# Reading a nanobody's grip on a NifU C-terminal domain, change by change

What is the target? It is the C-terminal domain of a bacterial NifU protein, from a family that helps assemble iron-sulfur clusters. Residues are numbered sequentially along each chain shown, not by an antibody scheme.

Target sequence: MKPVMSEKAQLVAEDVAPEDREIADQIKDLLETRVRPAVAGDGGDIIFRGFRDGVVTLKMQGSCAGCPSSTATLKHGIENLLKHYIPEVQSVTQAA

What does the starting design look like? It is a nanobody, a single antibody domain that binds through three loops, CDR1 to CDR3.

Starting design: QVQLQESGGGLVQAGGSLRLSCAASGTIISGNILGWYRQAPGKEREFVATITRNGFTRYADSVKGRFTISRDNAKNTVYLQMNSLKPEDTAVYYCAVEIFSGSDINDREYYWGQGTQVTVSS

How does it sit? It lies across two helical stretches of the target, roughly Asp25 to Ala38 and Thr73 to Tyr85, and the loop just after them. In CDR2, Arg53 forms a salt bridge with the target's Asp29, and Phe56 rests on Gln26 and Ile86. In CDR3, Glu98 hydrogen-bonds to Tyr85, Phe100 lies on Arg34, and Ile105 fills a greasy patch around Val35, Ile78 and Leu81. Ile33 of CDR1 touches Tyr85.

Are these measurements? No: the structures are computed, and every verdict on binding reflects how a structure prediction model rates each mutant's interface.

## N54S and F100L

Might the N54S and F100L changes, made together, turn this nanobody into a weaker binder?

Yes, a weaker binder than the starting design is predicted. Asn54 in CDR2 lies against the target's Asp29, and Phe100 in CDR3 against Arg34. The model finds no reliable placement for Ser54 or Leu100. The contacts don't explain the loss, and the pair can't be separated here. The start remains the best design so far.

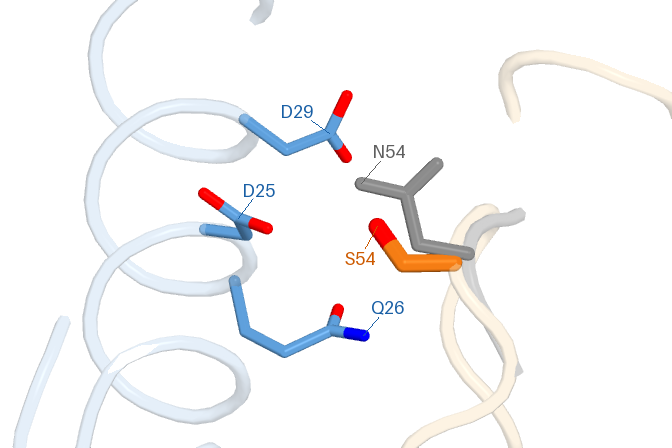
Close-up of N54S laid onto the earlier design's pose, with the old side chain gray, the new one orange and target residues Asp25, Gln26 and Asp29 blue. In every panel, a dashed line is a polar contact in that particular model; the text goes by what most predictions agree on, which may be fewer bonds.

## N54G and F56E

Do N54G and F56E, both in CDR2, push the affinity up or down?

Down, the model predicts. Asn54 gives up its side chain, and with it the contact with Asp29. Phe56 rests on Gln26 and Ile86, and glutamate replaces that ring with a negative charge. Neither new residue is placed with confidence. The charge probably suits this spot poorly, with Asp29 nearby, but the double mutant can't prove it. The starting design stays the best.

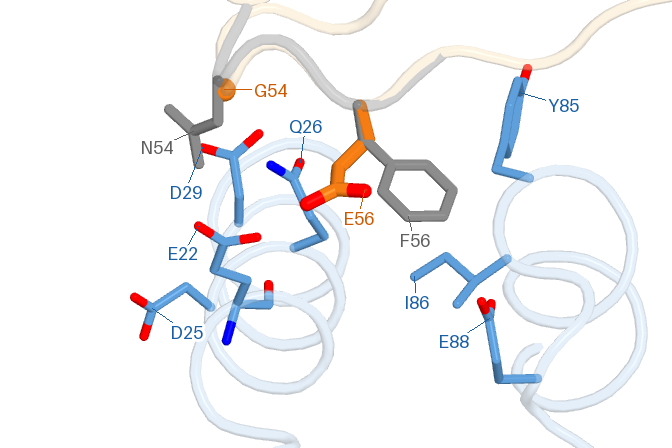
Close-up of F56E and N54G laid onto the earlier design's pose, near target residues Gln26, Asp29 and Ile86.

## T52M and R53V

Do T52M and R53V compromise recognition of the target?

No, recognition is predicted to improve, and this mutant becomes the best design so far. Thr52 hydrogen-bonds to Gln26; Met52 instead lies over Gln26 and Leu30. Arg53 gives up its salt bridge with Asp29, and Val53 rests on Thr33. Nearby, Asn54 gains a hydrogen bond to Asp29, and Phe56 reaches Asp25. Met52's longer, greasier side chain probably suits Leu30, though the two changes aren't tested apart.

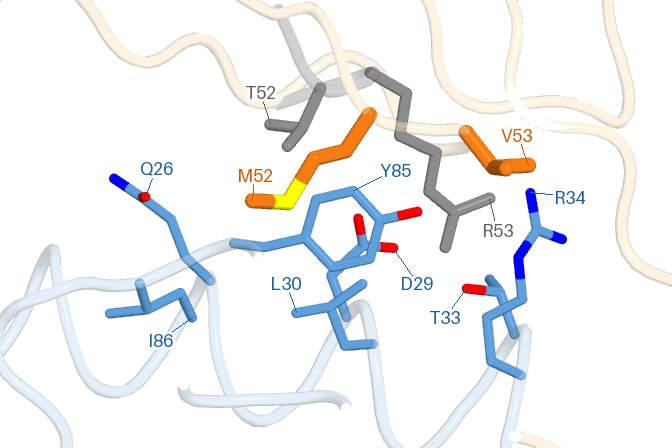
Close-up of T52M and R53V, with target residues Gln26, Asp29, Leu30 and Thr33 among those drawn.

## G31L and F56E

Could G31L, combined with F56E, make this a weaker binder?

Yes, and by a wide margin, according to the prediction. Gly31 in CDR1 hydrogen-bonds to Arg34 through its backbone, while Phe56 now covers Asp25, Gln26 and Asp29. The model can't settle either replacement. Glutamate at 56 would put a negative charge beside two aspartates, a likely source of repulsion, but Leu31 may share the blame. The Met52 and Val53 design is kept.

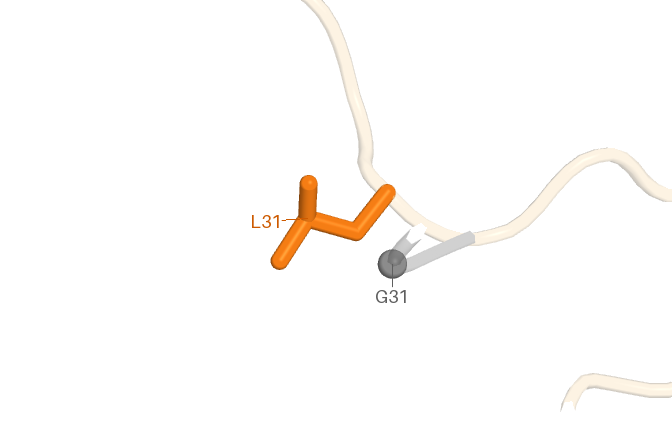
Close-up of G31L laid onto the earlier design's pose; no target residue is close enough to be drawn.

## M52H and N54Q

Which way do M52H and N54Q move the affinity?

Down, by the model's estimate. Met52 covers Gln26 and Leu30, and Asn54 hydrogen-bonds to Asp29. Neither His52 nor Gln54 gets a dependable position. Histidine is more polar than methionine, so it is probably a poorer partner for Leu30; what Gln54 adds to the loss can't be separated. The best design so far doesn't change.

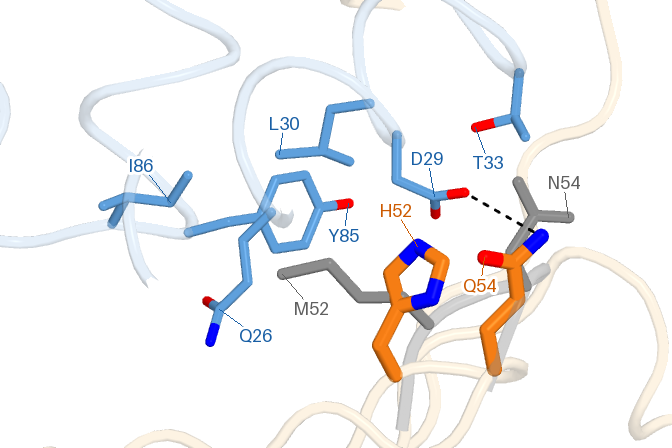
Close-up of M52H and N54Q, with target residues Gln26, Asp29 and Leu30 among those drawn.

## I33V

Does I33V, a single change in CDR1, compromise recognition?

No, recognition is predicted to be about the same. Ile33 touches Arg34 and Tyr85; Val33 keeps only Tyr85. Elsewhere, Asn106 picks up hydrogen bonds to the backbone of Gly77 and Leu81, while Tyr110 loses His84. Valine is just slightly smaller and equally greasy, which probably explains why so little shifts. With no gain, Ile33 is retained.

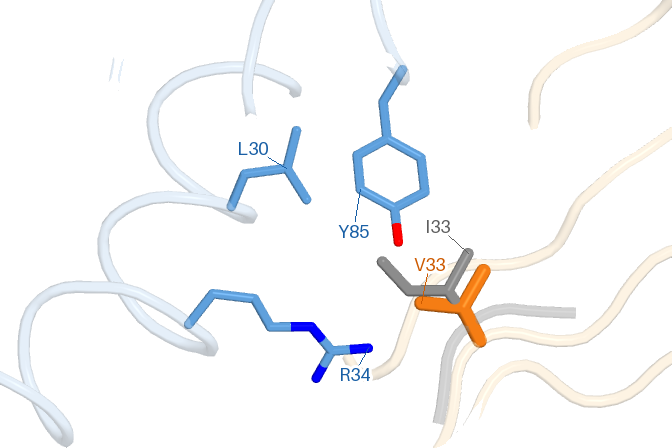
Close-up of I33V beside target residues Leu30, Arg34 and Tyr85.

## E98D

Would trimming the acid in CDR3 with E98D make a weaker binder?

Not weaker: much stronger, the model predicts, and this becomes the best design so far. Glu98 contacts only Tyr85. Asp98 keeps that hydrogen bond and adds a salt bridge with Arg34, plus a backbone hydrogen bond to the same residue, while Gly31 loses its own. Because this change stands alone, it earns the credit. The shorter acid seems to suit this spot better.

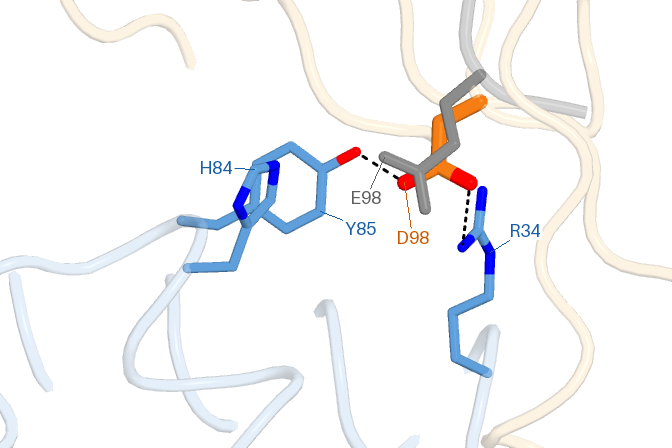
Close-up of E98D beside target residues Arg34, His84 and Tyr85.

## N32Y and D98E

Do N32Y and D98E send the affinity up or down?

Far down, in the model's view. Residue 32 in CDR1 has no steady contact with the target, as asparagine or as tyrosine. Glu98 keeps Tyr85 but loses both links to Arg34. Ile33 also leaves Arg34, and Phe100 leaves Ala38, while Asn106 gains backbone hydrogen bonds to Gly77 and Leu81. The longer acid is the likelier culprit, though Tyr32 isn't cleared. Asp98 stays.

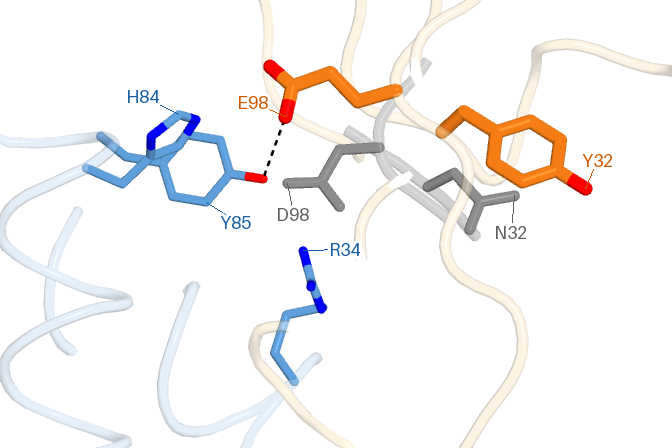
Close-up of D98E and N32Y beside target residues Arg34, His84 and Tyr85.

## I33R and D98N

Is recognition compromised by I33R and D98N?

Yes, badly, by prediction. Ile33 touches Arg34 and Tyr85, and Asp98 pairs with both. The model gives no trustworthy position for Arg33 or Asn98. Asparagine has no charge to offer Arg34, and Arg33 brings a second positive charge to the area, so lost attraction and added repulsion are both plausible. The best design so far keeps Ile33 and Asp98.

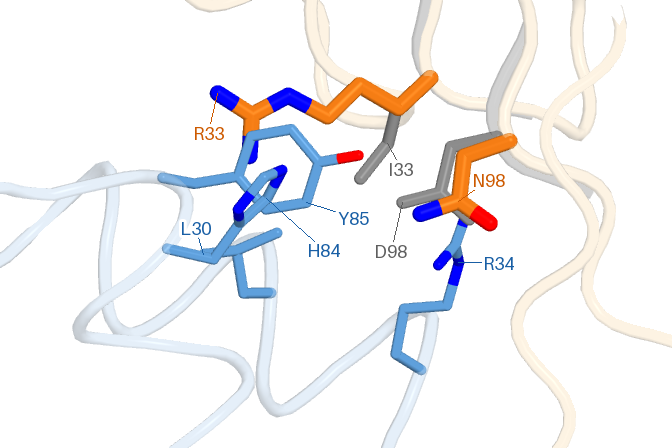
Close-up of I33R and D98N laid onto the earlier design's pose, near target residues Arg34 and Tyr85.

## F100I

Might F100I, alone in CDR3, weaken the binder?

Not weaker, just equivalent, the model predicts. Phe100 touches Arg34 and Ala38; Ile100 keeps Arg34 and lets go of Ala38. Arg58 also loses its contact with Gln26. It seems a greasy side chain is enough here, without an aromatic ring. Phe100 remains in the best design so far.

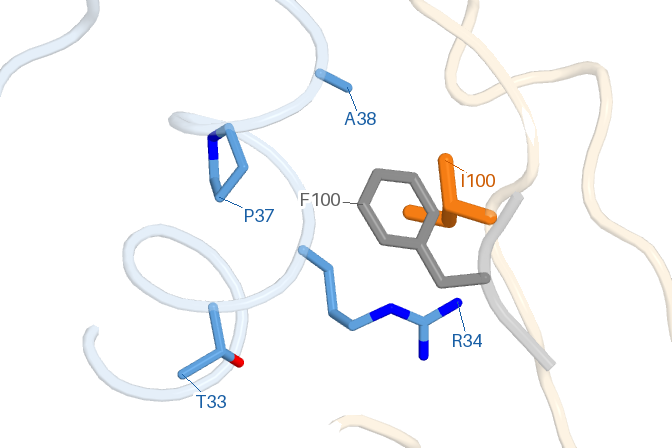
Close-up of F100I beside target residues Thr33, Arg34, Pro37 and Ala38.

## D98E and S103Y

What do D98E and S103Y do to the affinity, up or down?

Sharply down, the model suggests. Glu98 again holds Tyr85 but not Arg34. Ser103, also in CDR3, only grazes Ala38, and Tyr103 finds no lasting contact. Arg58 loses Ile86, and Phe100 loses Ala38. Lengthening the acid is the likelier cause, since shortening it alone is predicted to help, but Tyr103 may contribute. The best design so far stands.

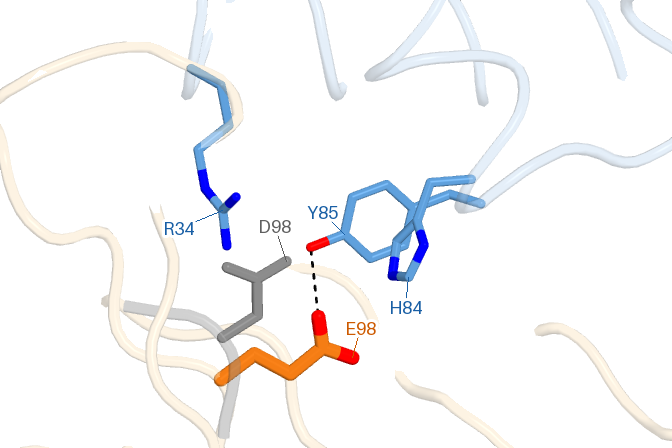
Close-up of D98E beside target residues Arg34, His84 and Tyr85.

## V53R and S103W

Do V53R and S103W compromise recognition?

Yes, severely, according to the model. Val53 rests on Thr33, and Ser103 just grazes Ala38. V53R restores the starting design's residue, while S103W introduces a large aromatic ring. Neither is placed with any certainty, so the contacts can't say which one does the harm. Val53 and Ser103 are kept.

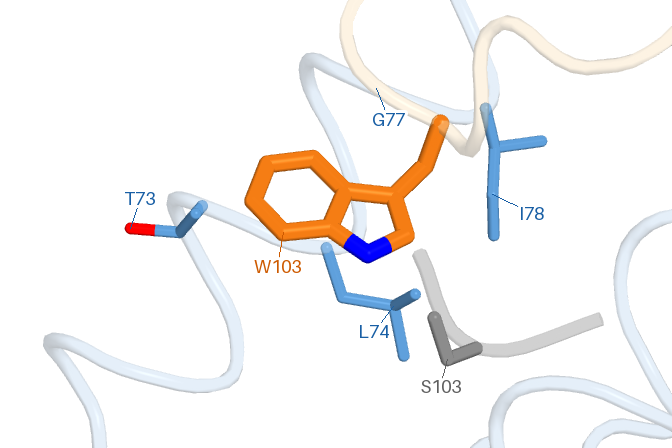
Close-up of S103W laid onto the earlier design's pose, near target residues Thr73, Leu74, Gly77 and Ile78.

## N54G and D107R

Would N54G and D107R together make a weaker binder?

Not weaker; stronger, by prediction, and this mutant becomes the best design so far. Asn54 holds Asp29 through both its side chain and its backbone; Gly54 keeps only the backbone hydrogen bond. Residue 107 in CDR3 has no steady target contact before or after. The contacts therefore don't explain the gain, and neither change can claim it alone.

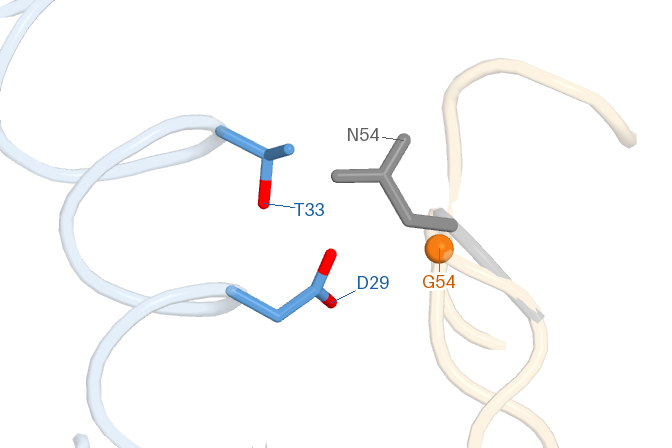
Close-up of N54G beside target residues Asp29 and Thr33.

## I105P and N106T

Do I105P and N106T, neighbors in CDR3, shift the affinity up or down?

Neither direction, it seems from the model. Ile105 covers Val35, Gly77 and Ile78; Pro105 keeps Val35 and swaps the others for Ala38. Thr106 settles on Gly77, which Asn106 only brushes. Asp98 loses its backbone hydrogen bond to Arg34. Proline is still greasy, which may be why it is tolerated. The best design so far is unchanged.

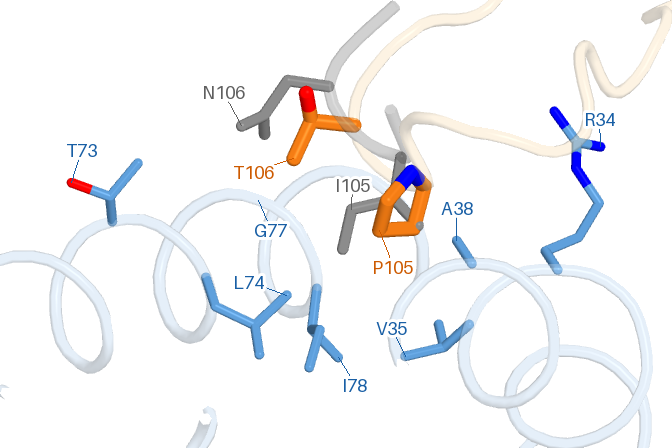
Close-up of I105P and N106T, with target residues Val35, Ala38, Gly77 and Ile78 among those drawn.

## N106T

Does N106T by itself compromise recognition?

No, predicted recognition is essentially unaffected. Asn106 makes only glancing contact with Thr73, His76 and Gly77, and Thr106 does the same with Thr73 and Gly77. Swapping one small polar side chain for another at so light a contact would be expected to matter little. Asn106 stays.

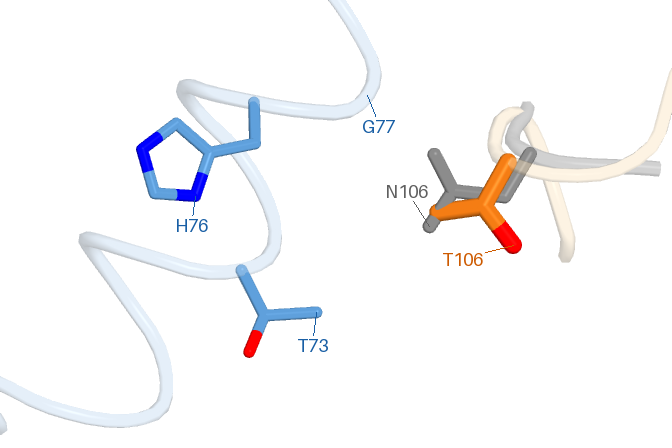
Close-up of N106T beside target residues Thr73, His76 and Gly77.

## R108S

Might R108S make this a weaker binder?

Not weaker, only equivalent, in the model's estimate. Arg108, in CDR3, hydrogen-bonds to the backbone of Asn80 and lies on Leu81 and His84. Ser108 is too short to keep any of this and just skims Arg34. The contacts alone would suggest a loss, so Arg108 seems to add little overall. It is nevertheless retained.

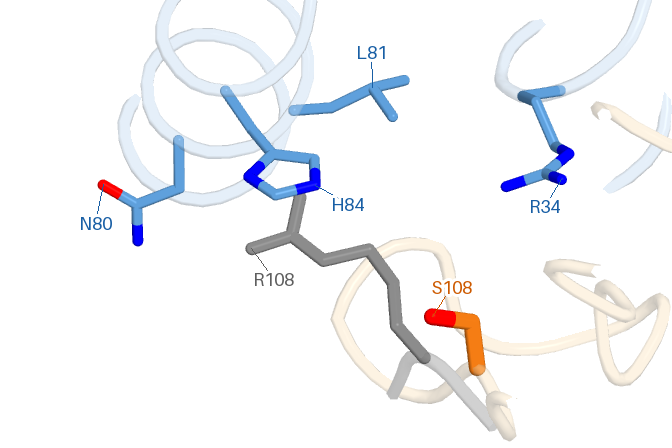
Close-up of R108S beside target residues Arg34, Asn80, Leu81 and His84.

## G54R and D98E

Up or down: where do G54R and D98E take the affinity?

Far down, the model predicts. Arg54 keeps the backbone hydrogen bond to Asp29 and adds a salt bridge with Glu32. Glu98 holds its salt bridge with Arg34 and its hydrogen bond to Tyr85, but loses the backbone hydrogen bond to Arg34. Ile33 also leaves Arg34. A new salt bridge evidently doesn't rescue the pair, and the longer acid is again the likelier problem. Gly54 and Asp98 remain.

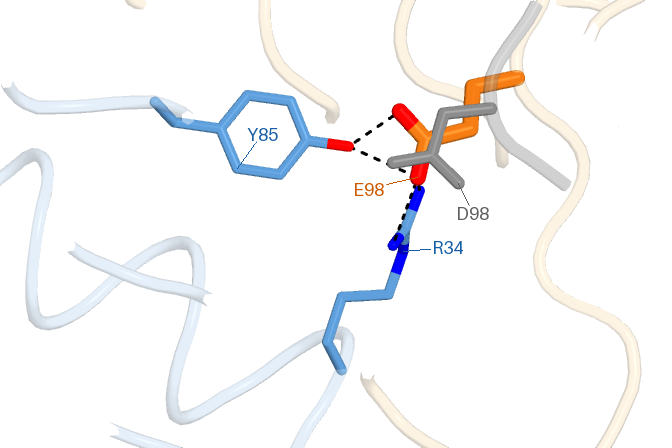
Close-up of D98E beside target residues Arg34 and Tyr85.

## I33V and F56L

Is recognition compromised when I33V is joined by F56L?

Yes, heavily, by the model's reckoning. Val33 keeps Tyr85 but not Arg34. Leu56 keeps Asp25 and Gln26 but loses Asp29, which Phe56 also covers. I33V alone is predicted to be neutral in an earlier design, so suspicion falls on F56L: leucine is smaller than phenylalanine and lacks its flat ring. The best design so far keeps Ile33 and Phe56.

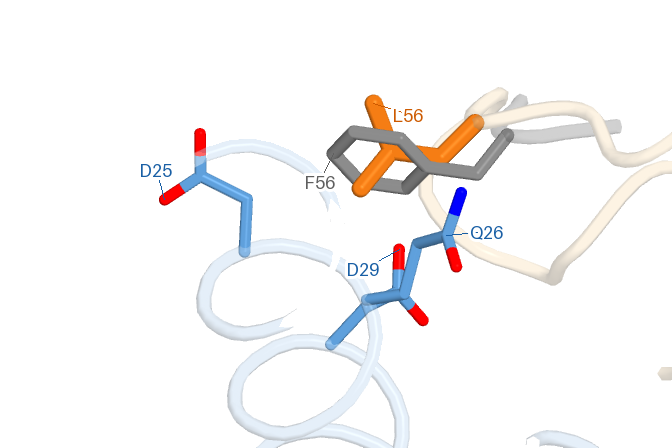
Close-up of F56L beside target residues Asp25, Gln26 and Asp29.

## I99T

Could I99T, next door to Asp98, weaken the binder?

Not weaker, about equivalent, the prediction says. Residue 99 only skims Arg34, as isoleucine or as threonine. Asp98 loses its backbone hydrogen bond to Arg34, and Arg108 drifts near that like-charged residue, yet the overall verdict barely moves. So light a contact probably leaves little to lose. Ile99 stays.

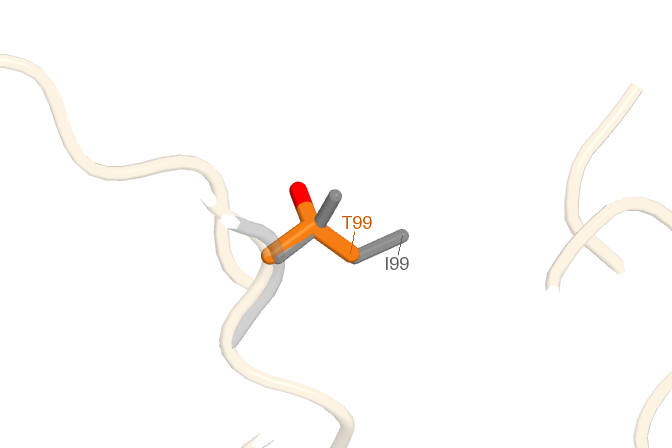
Close-up of I99T; no target residue is close enough to be drawn.

## The overall best

Which design finishes ahead? The one carrying T52M, R53V, N54G, E98D and D107R. It is predicted to bind far better than the start, though the model is only moderately confident in its interface.

Final design: QVQLQESGGGLVQAGGSLRLSCAASGTIISGNILGWYRQAPGKEREFVATIMVGGFTRYADSVKGRFTISRDNAKNTVYLQMNSLKPEDTAVYYCAVDIFSGSDINRREYYWGQGTQVTVSS

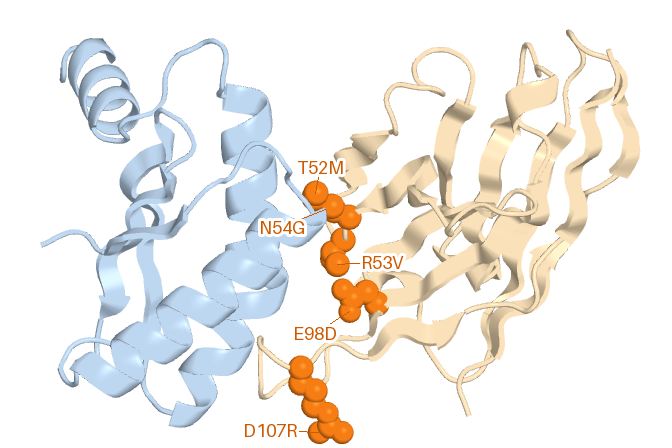
The whole final complex, target pale blue and binder pale orange, with the side chains that differ from the start shown as orange spheres.

## What this target wants from a binder

Which positions carry the interface? The clearest is 98. The predictions favor a short acid there, facing Arg34 and Tyr85. Glutamate does worse in every comparison, and uncharged asparagine fares badly alongside I33R.

What suits the first helix? At 56, a large aromatic ring over Asp25, Gln26 and Asp29 is favored; glutamate and leucine appear only in losing mutants, always with a partner. At 52, a long greasy side chain over Gln26 and Leu30 looks best, and valine at 53 goes with it, though those two arrive together. At 54, glycine is part of both a losing pair and a winning one, so its merit depends on company or context.

Where is there freedom? Position 33 accepts isoleucine or valine, and 100 accepts phenylalanine or isoleucine. Positions 99, 106 and 108 tolerate the single changes tried, and proline at 105 passes together with N106T.

What is best avoided? The predictions advise against lengthening the acid at 98 or putting a negative charge at 56. They also urge caution with arginine at 33 and bulky aromatics at 103, though neither is tested alone. An added contact is no guarantee of a better binder: Arg54 gains a salt bridge in a mutant that falls far behind, while Ser108 loses several contacts at no predicted cost.